# Nanobody mutants against a DUF2384 domain-containing protein

Target, a DUF2384 domain-containing protein from Nocardioidaceae: MPVNELAELLRPFWSEEKVCRELALAEHELRDLEAHDDILALPTSDPTPVNIYPVEQFERADGRVRVRPALQAVFRELRATDRWTVAIAALRTAAPELDDRTPLDAARDGVAPERLAAYARRLAAEWR

Starting nanobody, numbered sequentially along the chain: EVQLVESGGGLVQAGGSLRLSCVASGITLRRAILAWYRQPPGNERDWVATIFDDLTLYADSVKGRFTVSRDNAKNTLYLQMNSLEPEDTATYYCWDRMRKIWGQGTLVTVSS

In silico complex, binder last:
Amino acid sequence: MPVNELAELLRPFWSEEKVCRELALAEHELRDLEAHDDILALPTSDPTPVNIYPVEQFERADGRVRVRPALQAVFRELRATDRWTVAIAALRTAAPELDDRTPLDAARDGVAPERLAAYARRLAAEWR
Amino acid sequence: EVQLVESGGGLVQAGGSLRLSCVASGITLRRAILAWYRQPPGNERDWVATIFDDLTLYADSVKGRFTVSRDNAKNTLYLQMNSLEPEDTATYYCWDRMRKIWGQGTLVTVSS
Repeated sequence: MPVNELAELLRPFWSEEKVCRELALAEHELRDLEAHDDILALPTSDPTPVNIYPVEQFERADGRVRVRPALQAVFRELRATDRWTVAIAALRTAAPELDDRTPLDAARDGVAPERLAAYARRLAAEWR
Repeated sequence: EVQLVESGGGLVQAGGSLRLSCVASGITLRRAILAWYRQPPGNERDWVATIFDDLTLYADSVKGRFTVSRDNAKNTLYLQMNSLEPEDTATYYCWDRMRKIWGQGTLVTVSS
């Protein structure tokens, strides 16, 4: 089954190496971000899966690249959900609760992380 | 109690058209990631198309011939199949990715 059909909706992506370079991370620091749901990592469907990282989750702040804090709030609330589904919800799903914006666009507009977290909790409840 | 039910399959001659429906009950299809898969006789289930909101994706083998759509008010997913070929013969299934629910399938047979 093509796990990757959603990739067409989520481009562009960075590799792990590119993420580490752009965010100035050691490998173990990237693993820590992943373990805490602070970064959205999408496993490929290859026999030896690797992670790819949707670029739109990142922002430049204070001269550095980082994961958008408001999106981290969404990722954490959706920790039990398949990572590809989380990517679609966070990056491509507009919602009336967010004034017809995606969580990404709401984050770009400065919507508070706690408002996005509340939305994500409601979304998770809808899927159960 | 949650169900996806496909319908609209049947026998059609090559070059013909069919429209398949998938009606959901016990869930709402709003904001769902929905797909059509097909299983040719004696083969594995193959991806056909995915729809999410206004975004659609198609397998190369069906591009230009098949159109996936949905009607949220009727809680129904559609697959319009045009220019059918014998290779399109299969049982067609709808699938809700988030809930991991398959329909029971509807058989499409395309004769030469």

Every structure and outcome here is a computed prediction, with no laboratory measurement behind it.

## The middle of the binding face

The first mutant, T50L, ranks far better than the starting design and becomes the current lead. In CDR2, Thr50 only grazes the target's Glu5 and Leu6, and Leu50 has no consistent contact, so the benefit is probably indirect. The pose shifts: nanobody Arg30 gains a salt bridge to target Glu126, while Arg31 packs against that glutamate and hydrogen-bonds through its backbone to Trp127. Some packing on the target's Leu6, Thr85 and Ile88 is lost.

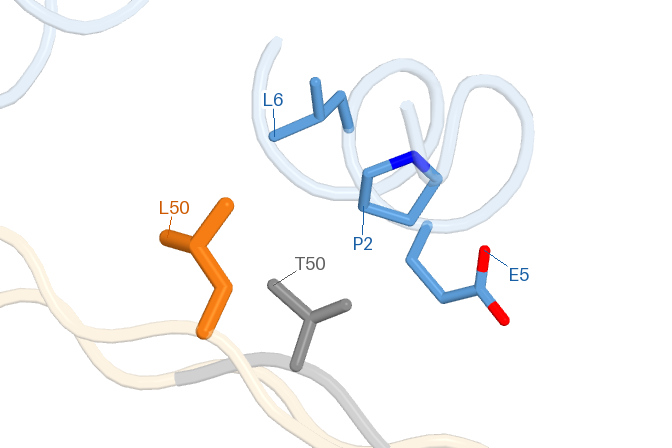
T50L near target Pro2, Glu5 and Leu6, with the old side chain gray, the new one orange and target residues blue. These views use one predicted model apiece and draw its polar contacts as dashes; some don't hold up in repeat predictions, and the text doesn't count them.

I33F+L55I+R97H ranks better, and all three mutations are carried forward. In CDR1, Phe33 lies against target Met1 and Thr85, where Ile33 met Trp127. Position 55 in CDR2 moves from the target's Leu9 and Ile88 to Arg92. In CDR3, His97 replaces arginine's salt bridge to target Asp82 with a hydrogen bond and packing, and keeps the Met1 and Thr85 contacts. A compact polar ring may suit this site, but the credit cannot be divided from this mutant alone.

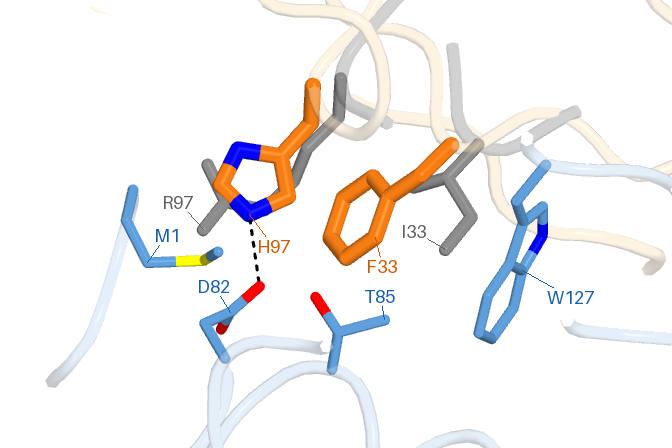
R97H and I33F with target Met1, Asp82, Thr85 and Trp127.

## CDR2 and the target helix around Ile88

F52E ranks far worse than the current lead and is dropped. The nanobody's Phe52 covers a hydrophobic patch of target Ile88, Ala89 and Trp127, and with glutamate there the complex has no reliable predicted pose. In this background, the ring's packing seems hard to give up for a charge.

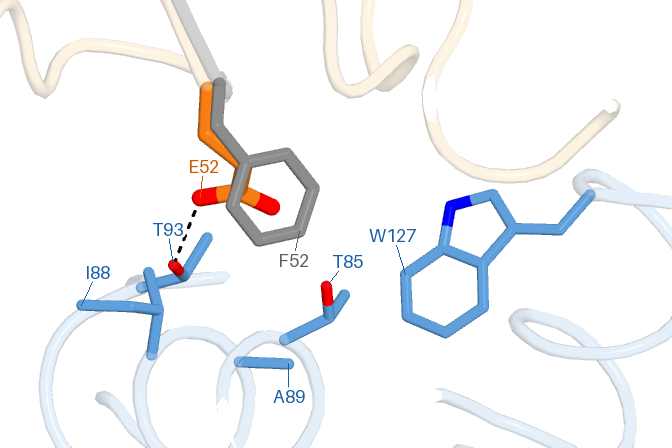
F52E with target Ile88, Ala89, Thr93 and Trp127.

The pair F52E+Y58L also ranks far worse. The nanobody's Tyr58 has no lasting contact with the target, and replacing it does nothing evident to offset the loss of the Phe52 ring. Again the prediction cannot place the nanobody with confidence.

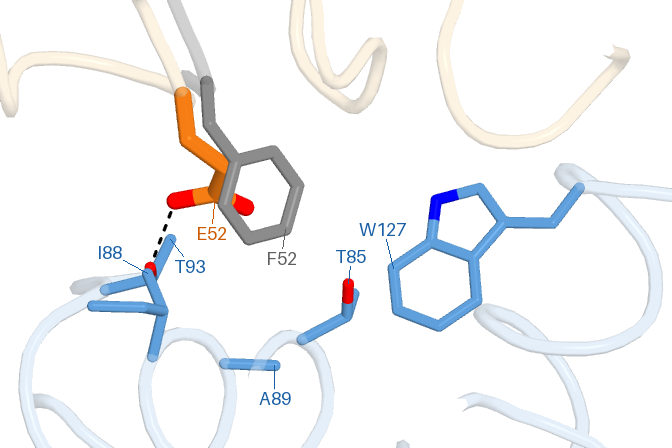
F52E beside target Thr85, Ile88, Ala89 and Trp127.

With F52K, the design ranks far worse and its pose remains uncertain. Lysine, like glutamate, puts a charge where phenylalanine met the target's Ile88, Ala89 and Trp127, which suggests that the sign of the charge is not the main difficulty.

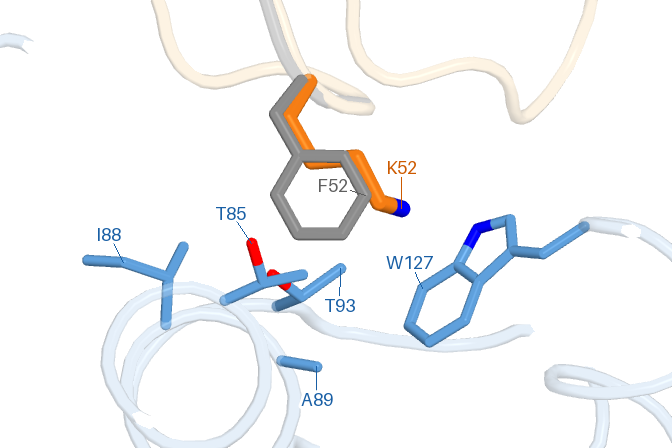
F52K laid onto the earlier design's pose, with target Ile88, Ala89 and Trp127.

F52Q+L57F ranks far worse, leaving the current lead unchanged. Neutral Gln52 keeps only target Ile88 of the ring's three partners, while Phe57 meets the same Glu5, Leu6 and Leu9 as leucine did. The nanobody's Phe33 gains Ile88, but it and Tyr37 lose their contacts with target Met1, and His97 stops packing on Asp82. Thinner packing at 52 is a plausible cause, though Phe57 may contribute.

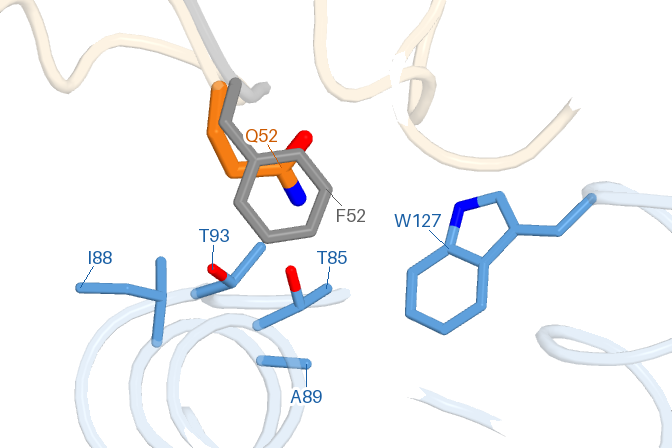
F52Q with target Ile88, Ala89 and Trp127.

## The target's C-terminal end

D53E+R99W ranks far worse and is set aside. The nanobody's Glu53 rests on target Thr93 just as aspartate did. The larger change is in CDR3, where Arg99 hydrogen-bonds to the backbone of target Glu126 and Trp127 and packs against Trp127. Trp99 makes neither bond and lies against Arg128 instead.

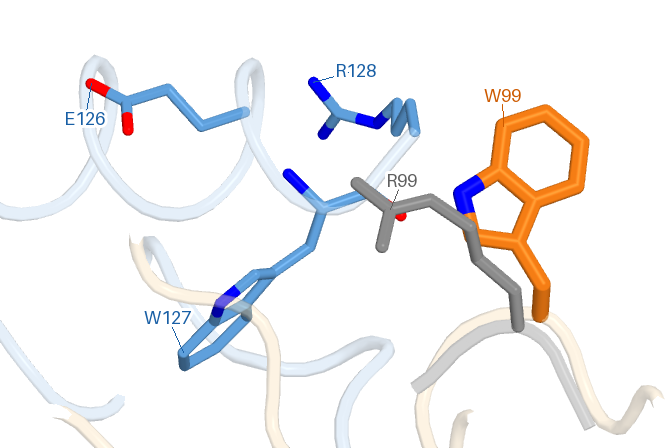
R99W with target Glu126, Trp127 and Arg128.

On its own, R99F ranks far worse too. Phe99 packs against the target's Trp127 and Arg128 but cannot donate hydrogen bonds. The last turn of a helix exposes backbone carbonyls, which suit arginine's guanidinium group well. Both aromatic replacements lose these backbone bonds, so they are probably what makes Arg99 valuable.

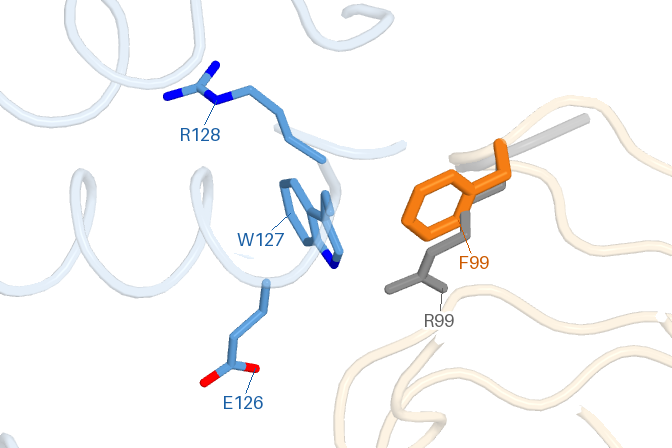
R99F with target Glu126, Trp127 and Arg128.

The mutant R31I+H97V ranks far worse than the current lead. Ile31 packs on target Leu123 and Glu126 and keeps the backbone bond to Trp127, but gives up arginine's salt bridges to Glu97 and Glu126. Val97 only brushes target Met1, with no hydrogen bonds to Asp82 or Thr85. Nanobody Thr28 gains a bond to Glu126, while Arg30 loses its salt bridge there. Two polar sites are stripped together, and either could explain the drop.

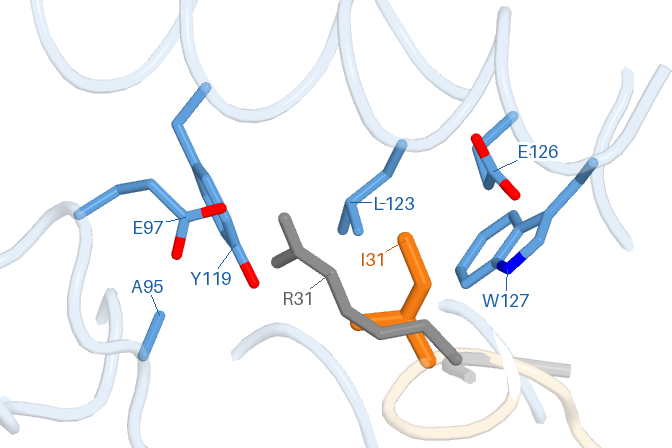
R31I with target Glu97, Leu123, Glu126 and Trp127.

## Across the CDR loops

Reverting one residue with I55L gives a design that ranks worse, so Ile55 stays. Isoleucine lies against the target's Arg92, whereas leucine returns to Leu9 and Ile88. The two are similar in size and hydrophobicity, so branching probably decides the fit. This also suggests that L55I contributed to the earlier triple mutant's gain.

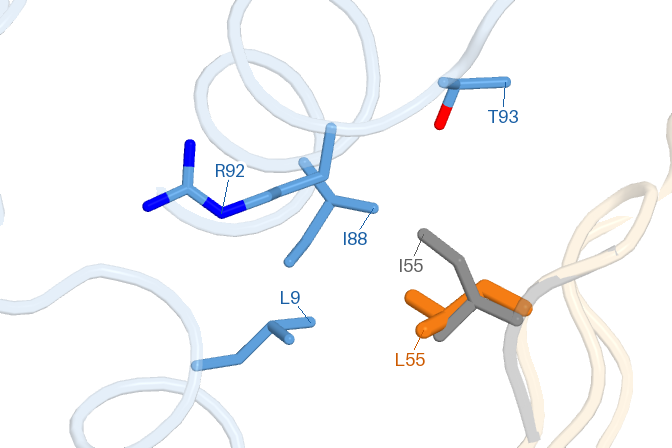
I55L with target Leu9, Ile88, Arg92 and Thr93.

A32S+F52E ranks better and takes over as the current lead. Glu52 leaves the hydrophobic patch to pack against and hydrogen-bond with target Thr93. The nanobody's Phe33 moves from target Met1 to Ile88, perhaps filling in for the missing ring, and Leu50 picks up Met1. Tyr37's bond to Met1 and His97's packing on Asp82 are lost.

Because F52E alone ranks far worse in the same background, Ser32 is what makes the glutamate acceptable. The contacts do not show how: Ala32 has no stable target contact, and serine merely skims Trp127. An effect on the shape of CDR1 is possible, but A32S is not tested alone.

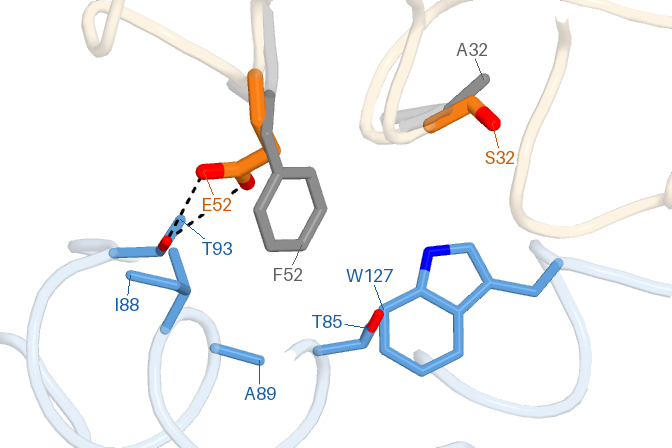
F52E and A32S with target Ile88, Thr93 and Trp127.

H97K ranks far worse than this new lead and yields no dependable pose. His97 packs on target Met1 and hydrogen-bonds to both Asp82 and Thr85. Lysine might seem a natural partner for the aspartate, but its flexible chain and single amino group may be unable to serve both partners. Positive charge alone appears insufficient here.

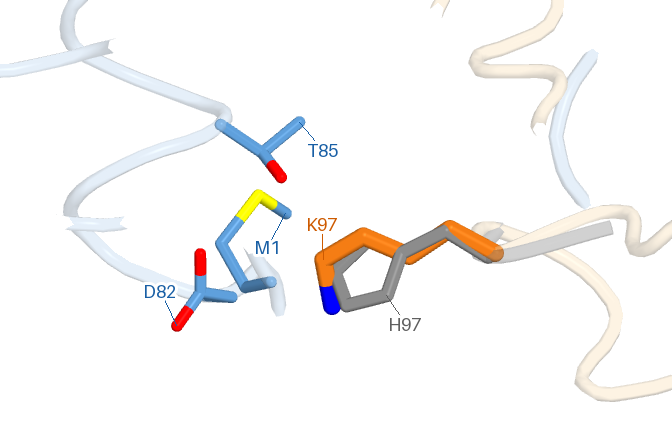
H97K with target Met1, Asp82 and Thr85.

For S32G+L50Y, the result is a design that ranks far worse. Gly32 loses serine's faint contact with target Trp127. Tyr50 keeps target Pro2 but exchanges Met1 for Leu6, and nanobody Phe33 gains Trp127. Glycine may loosen CDR1, or tyrosine may be too bulky beside the target's N-terminus; this pair cannot separate the two.

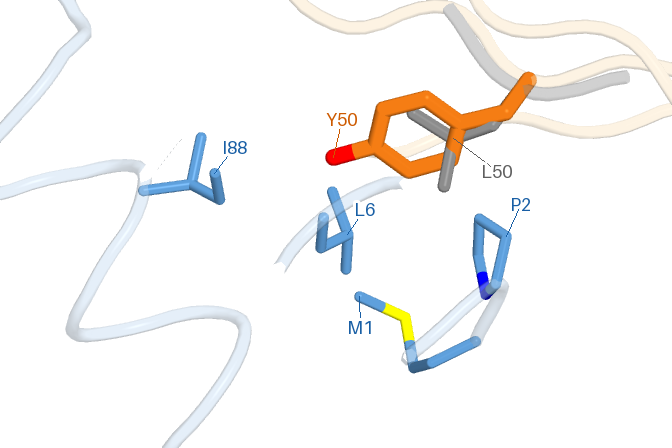
L50Y with target Met1, Pro2, Leu6 and Ile88.

R31L+D53F ranks far worse and is not kept. Leu31 retains packing on target Glu126 and the backbone bond to Trp127, but loses both salt bridges and the Leu123 contact. Phe53 finds only target Thr93, as aspartate did. The nanobody compensates in part, with Thr28 bonding to Glu126 and Arg30 switching from Glu126 to Glu97. Both mutants lacking Arg31 fare badly, consistent with this acidic patch needing its charge, although each carries a second mutation.

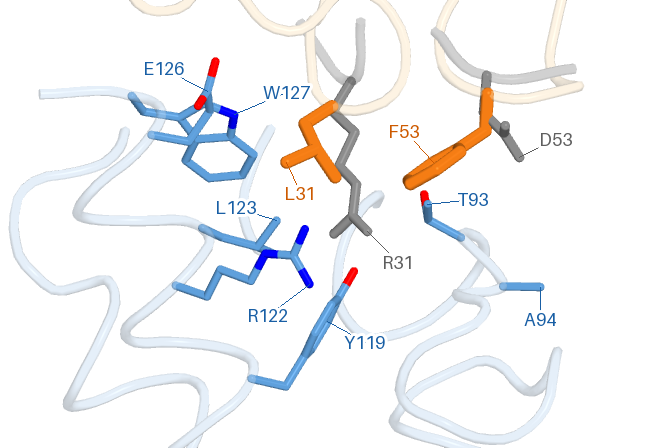
R31L and D53F with target Thr93, Leu123, Glu126 and Trp127.

Next comes E52I+Y58R, which ranks worse than the current lead. Ile52 packs on target Ile88 and gives up the hydrogen bond to Thr93. Arg58 loses tyrosine's marginal contact with target Glu5 and forms no salt bridge, while nanobody Leu50 lets go of Met1. With Ser32 present, a polar contact at 52 may be worth more than a hydrophobic one, though Arg58 could share the blame.

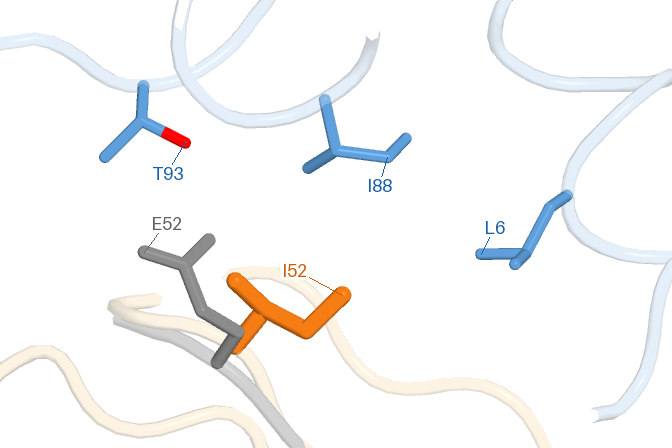
E52I with target Leu6, Ile88 and Thr93.

## CDR1 facing Thr85 and Ile88

F33L ranks far worse. The nanobody's Phe33 rests on target Thr85 and Ile88, while the smaller leucine touches only Met1. Nanobody Leu50 also loses Met1, and Asp53 loses Thr93. Hydrophobicity alone seems insufficient, and the flat ring may help seat its neighbors.

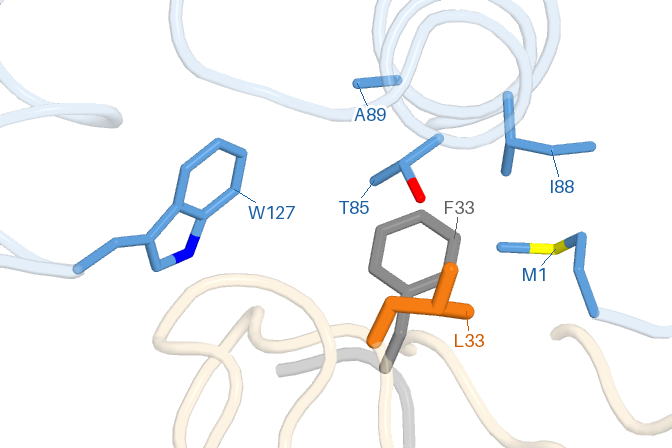
F33L with target Met1, Thr85 and Ile88.

The triple mutant F33D+L50W+L57N ranks far worse, with no trustworthy pose. It puts a charge where Phe33 meets target Thr85 and Ile88, a large ring where Leu50 meets Met1 and Pro2, and a polar amide where Leu57 meets Glu5, Leu6 and Leu9. Any of these could disrupt the largely nonpolar packing.

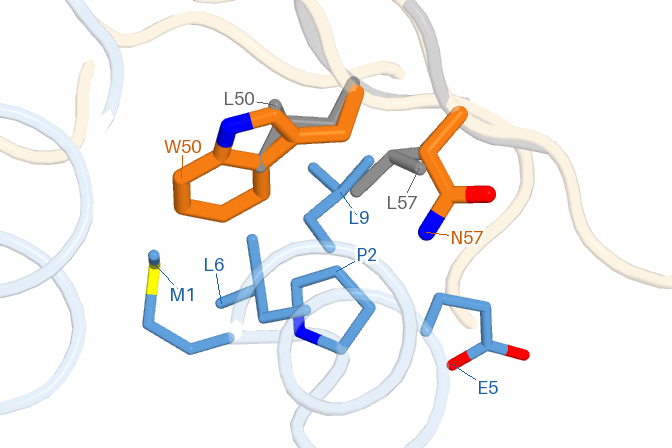
L57N and L50W laid onto the earlier design's pose, with target Met1, Pro2, Glu5, Leu6 and Leu9.

With the larger ring of F33W, the design ranks far worse. Trp33 keeps target Thr85 and Ile88 and adds Met1 and Leu6, while nanobody Leu50 loses Met1. Touching more of the target is no advantage here, perhaps because the indole crowds a space that fits phenylalanine.

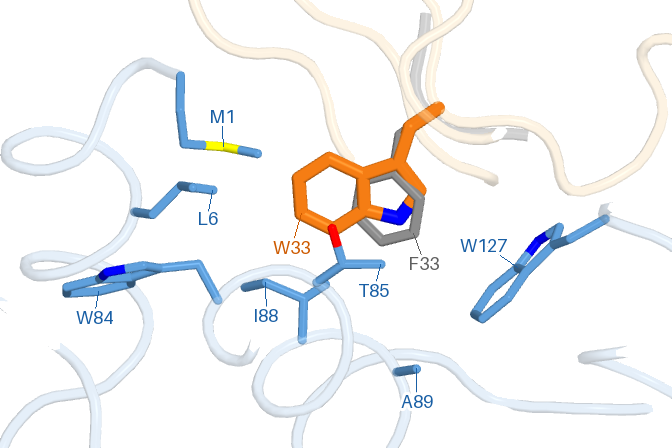
F33W with target Met1, Leu6, Thr85 and Ile88.

F33I+I55V ranks far worse, and the current lead stands. Ile33 holds target Thr85 but not Ile88, Val55 leaves Arg92 and scarcely reaches Leu9, and nanobody Leu50 again loses Met1. Both side chains shrink, so either may leave a gap.

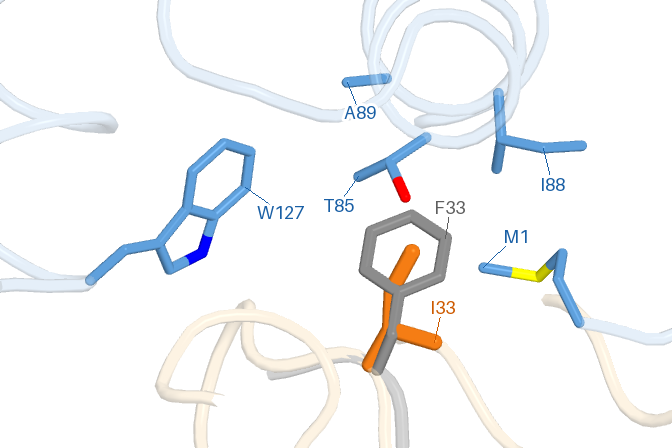
F33I with target Met1, Thr85 and Ile88.

## What this target wants

The best design overall carries A32S+I33F+T50L+F52E+L55I+R97H. It ranks far better than the start, and its interface is predicted with confidence.

Final sequence: EVQLVESGGGLVQAGGSLRLSCVASGITLRRSFLAWYRQPPGNERDWVALIEDDITLYADSVKGRFTVSRDNAKNTLYLQMNSLEPEDTATYYCWDHMRKIWGQGTLVTVSS

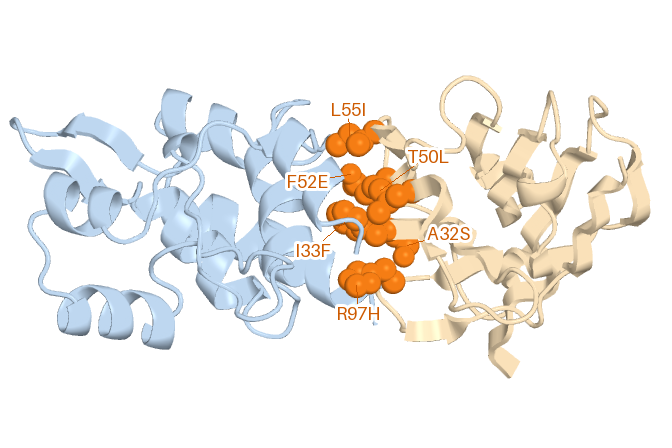
The whole final complex, with the target pale blue, the nanobody pale orange and side chains that differ from the start as orange spheres.

The predictions favor a closely fitted nonpolar center. Nanobody Phe33 covers target Thr85 and Ile88, Leu50 and framework Trp47 meet the N-terminus, Leu57 lies along Glu5, Leu6 and Leu9, and Ile55 rests on Arg92. Met98 adds packing on Thr85 and Trp127. Shape matters, since leucine and tryptophan both rank far worse at 33, and leucine ranks worse at 55.

Around that center, the predictions favor specific polar partners. Nanobody Arg30 and Arg31 pair with target Glu126, with Arg31 also reaching Glu97. Arg99 bonds to the backbone of target Glu126 and Trp127, and His97 links Asp82 and Thr85. Position 52 depends on context: phenylalanine on the hydrophobic patch is preferred with Ala32, while glutamate bonded to target Thr93 is favored together with Ser32.

The changes to avoid, by these predictions, are aromatics at 99, lysine at 97, resizing Phe33, and a charge at 52 while Ala32 remains. Hydrophobic residues at 31 and large rings at 50 also look unfavorable, though that evidence comes only from combined mutations.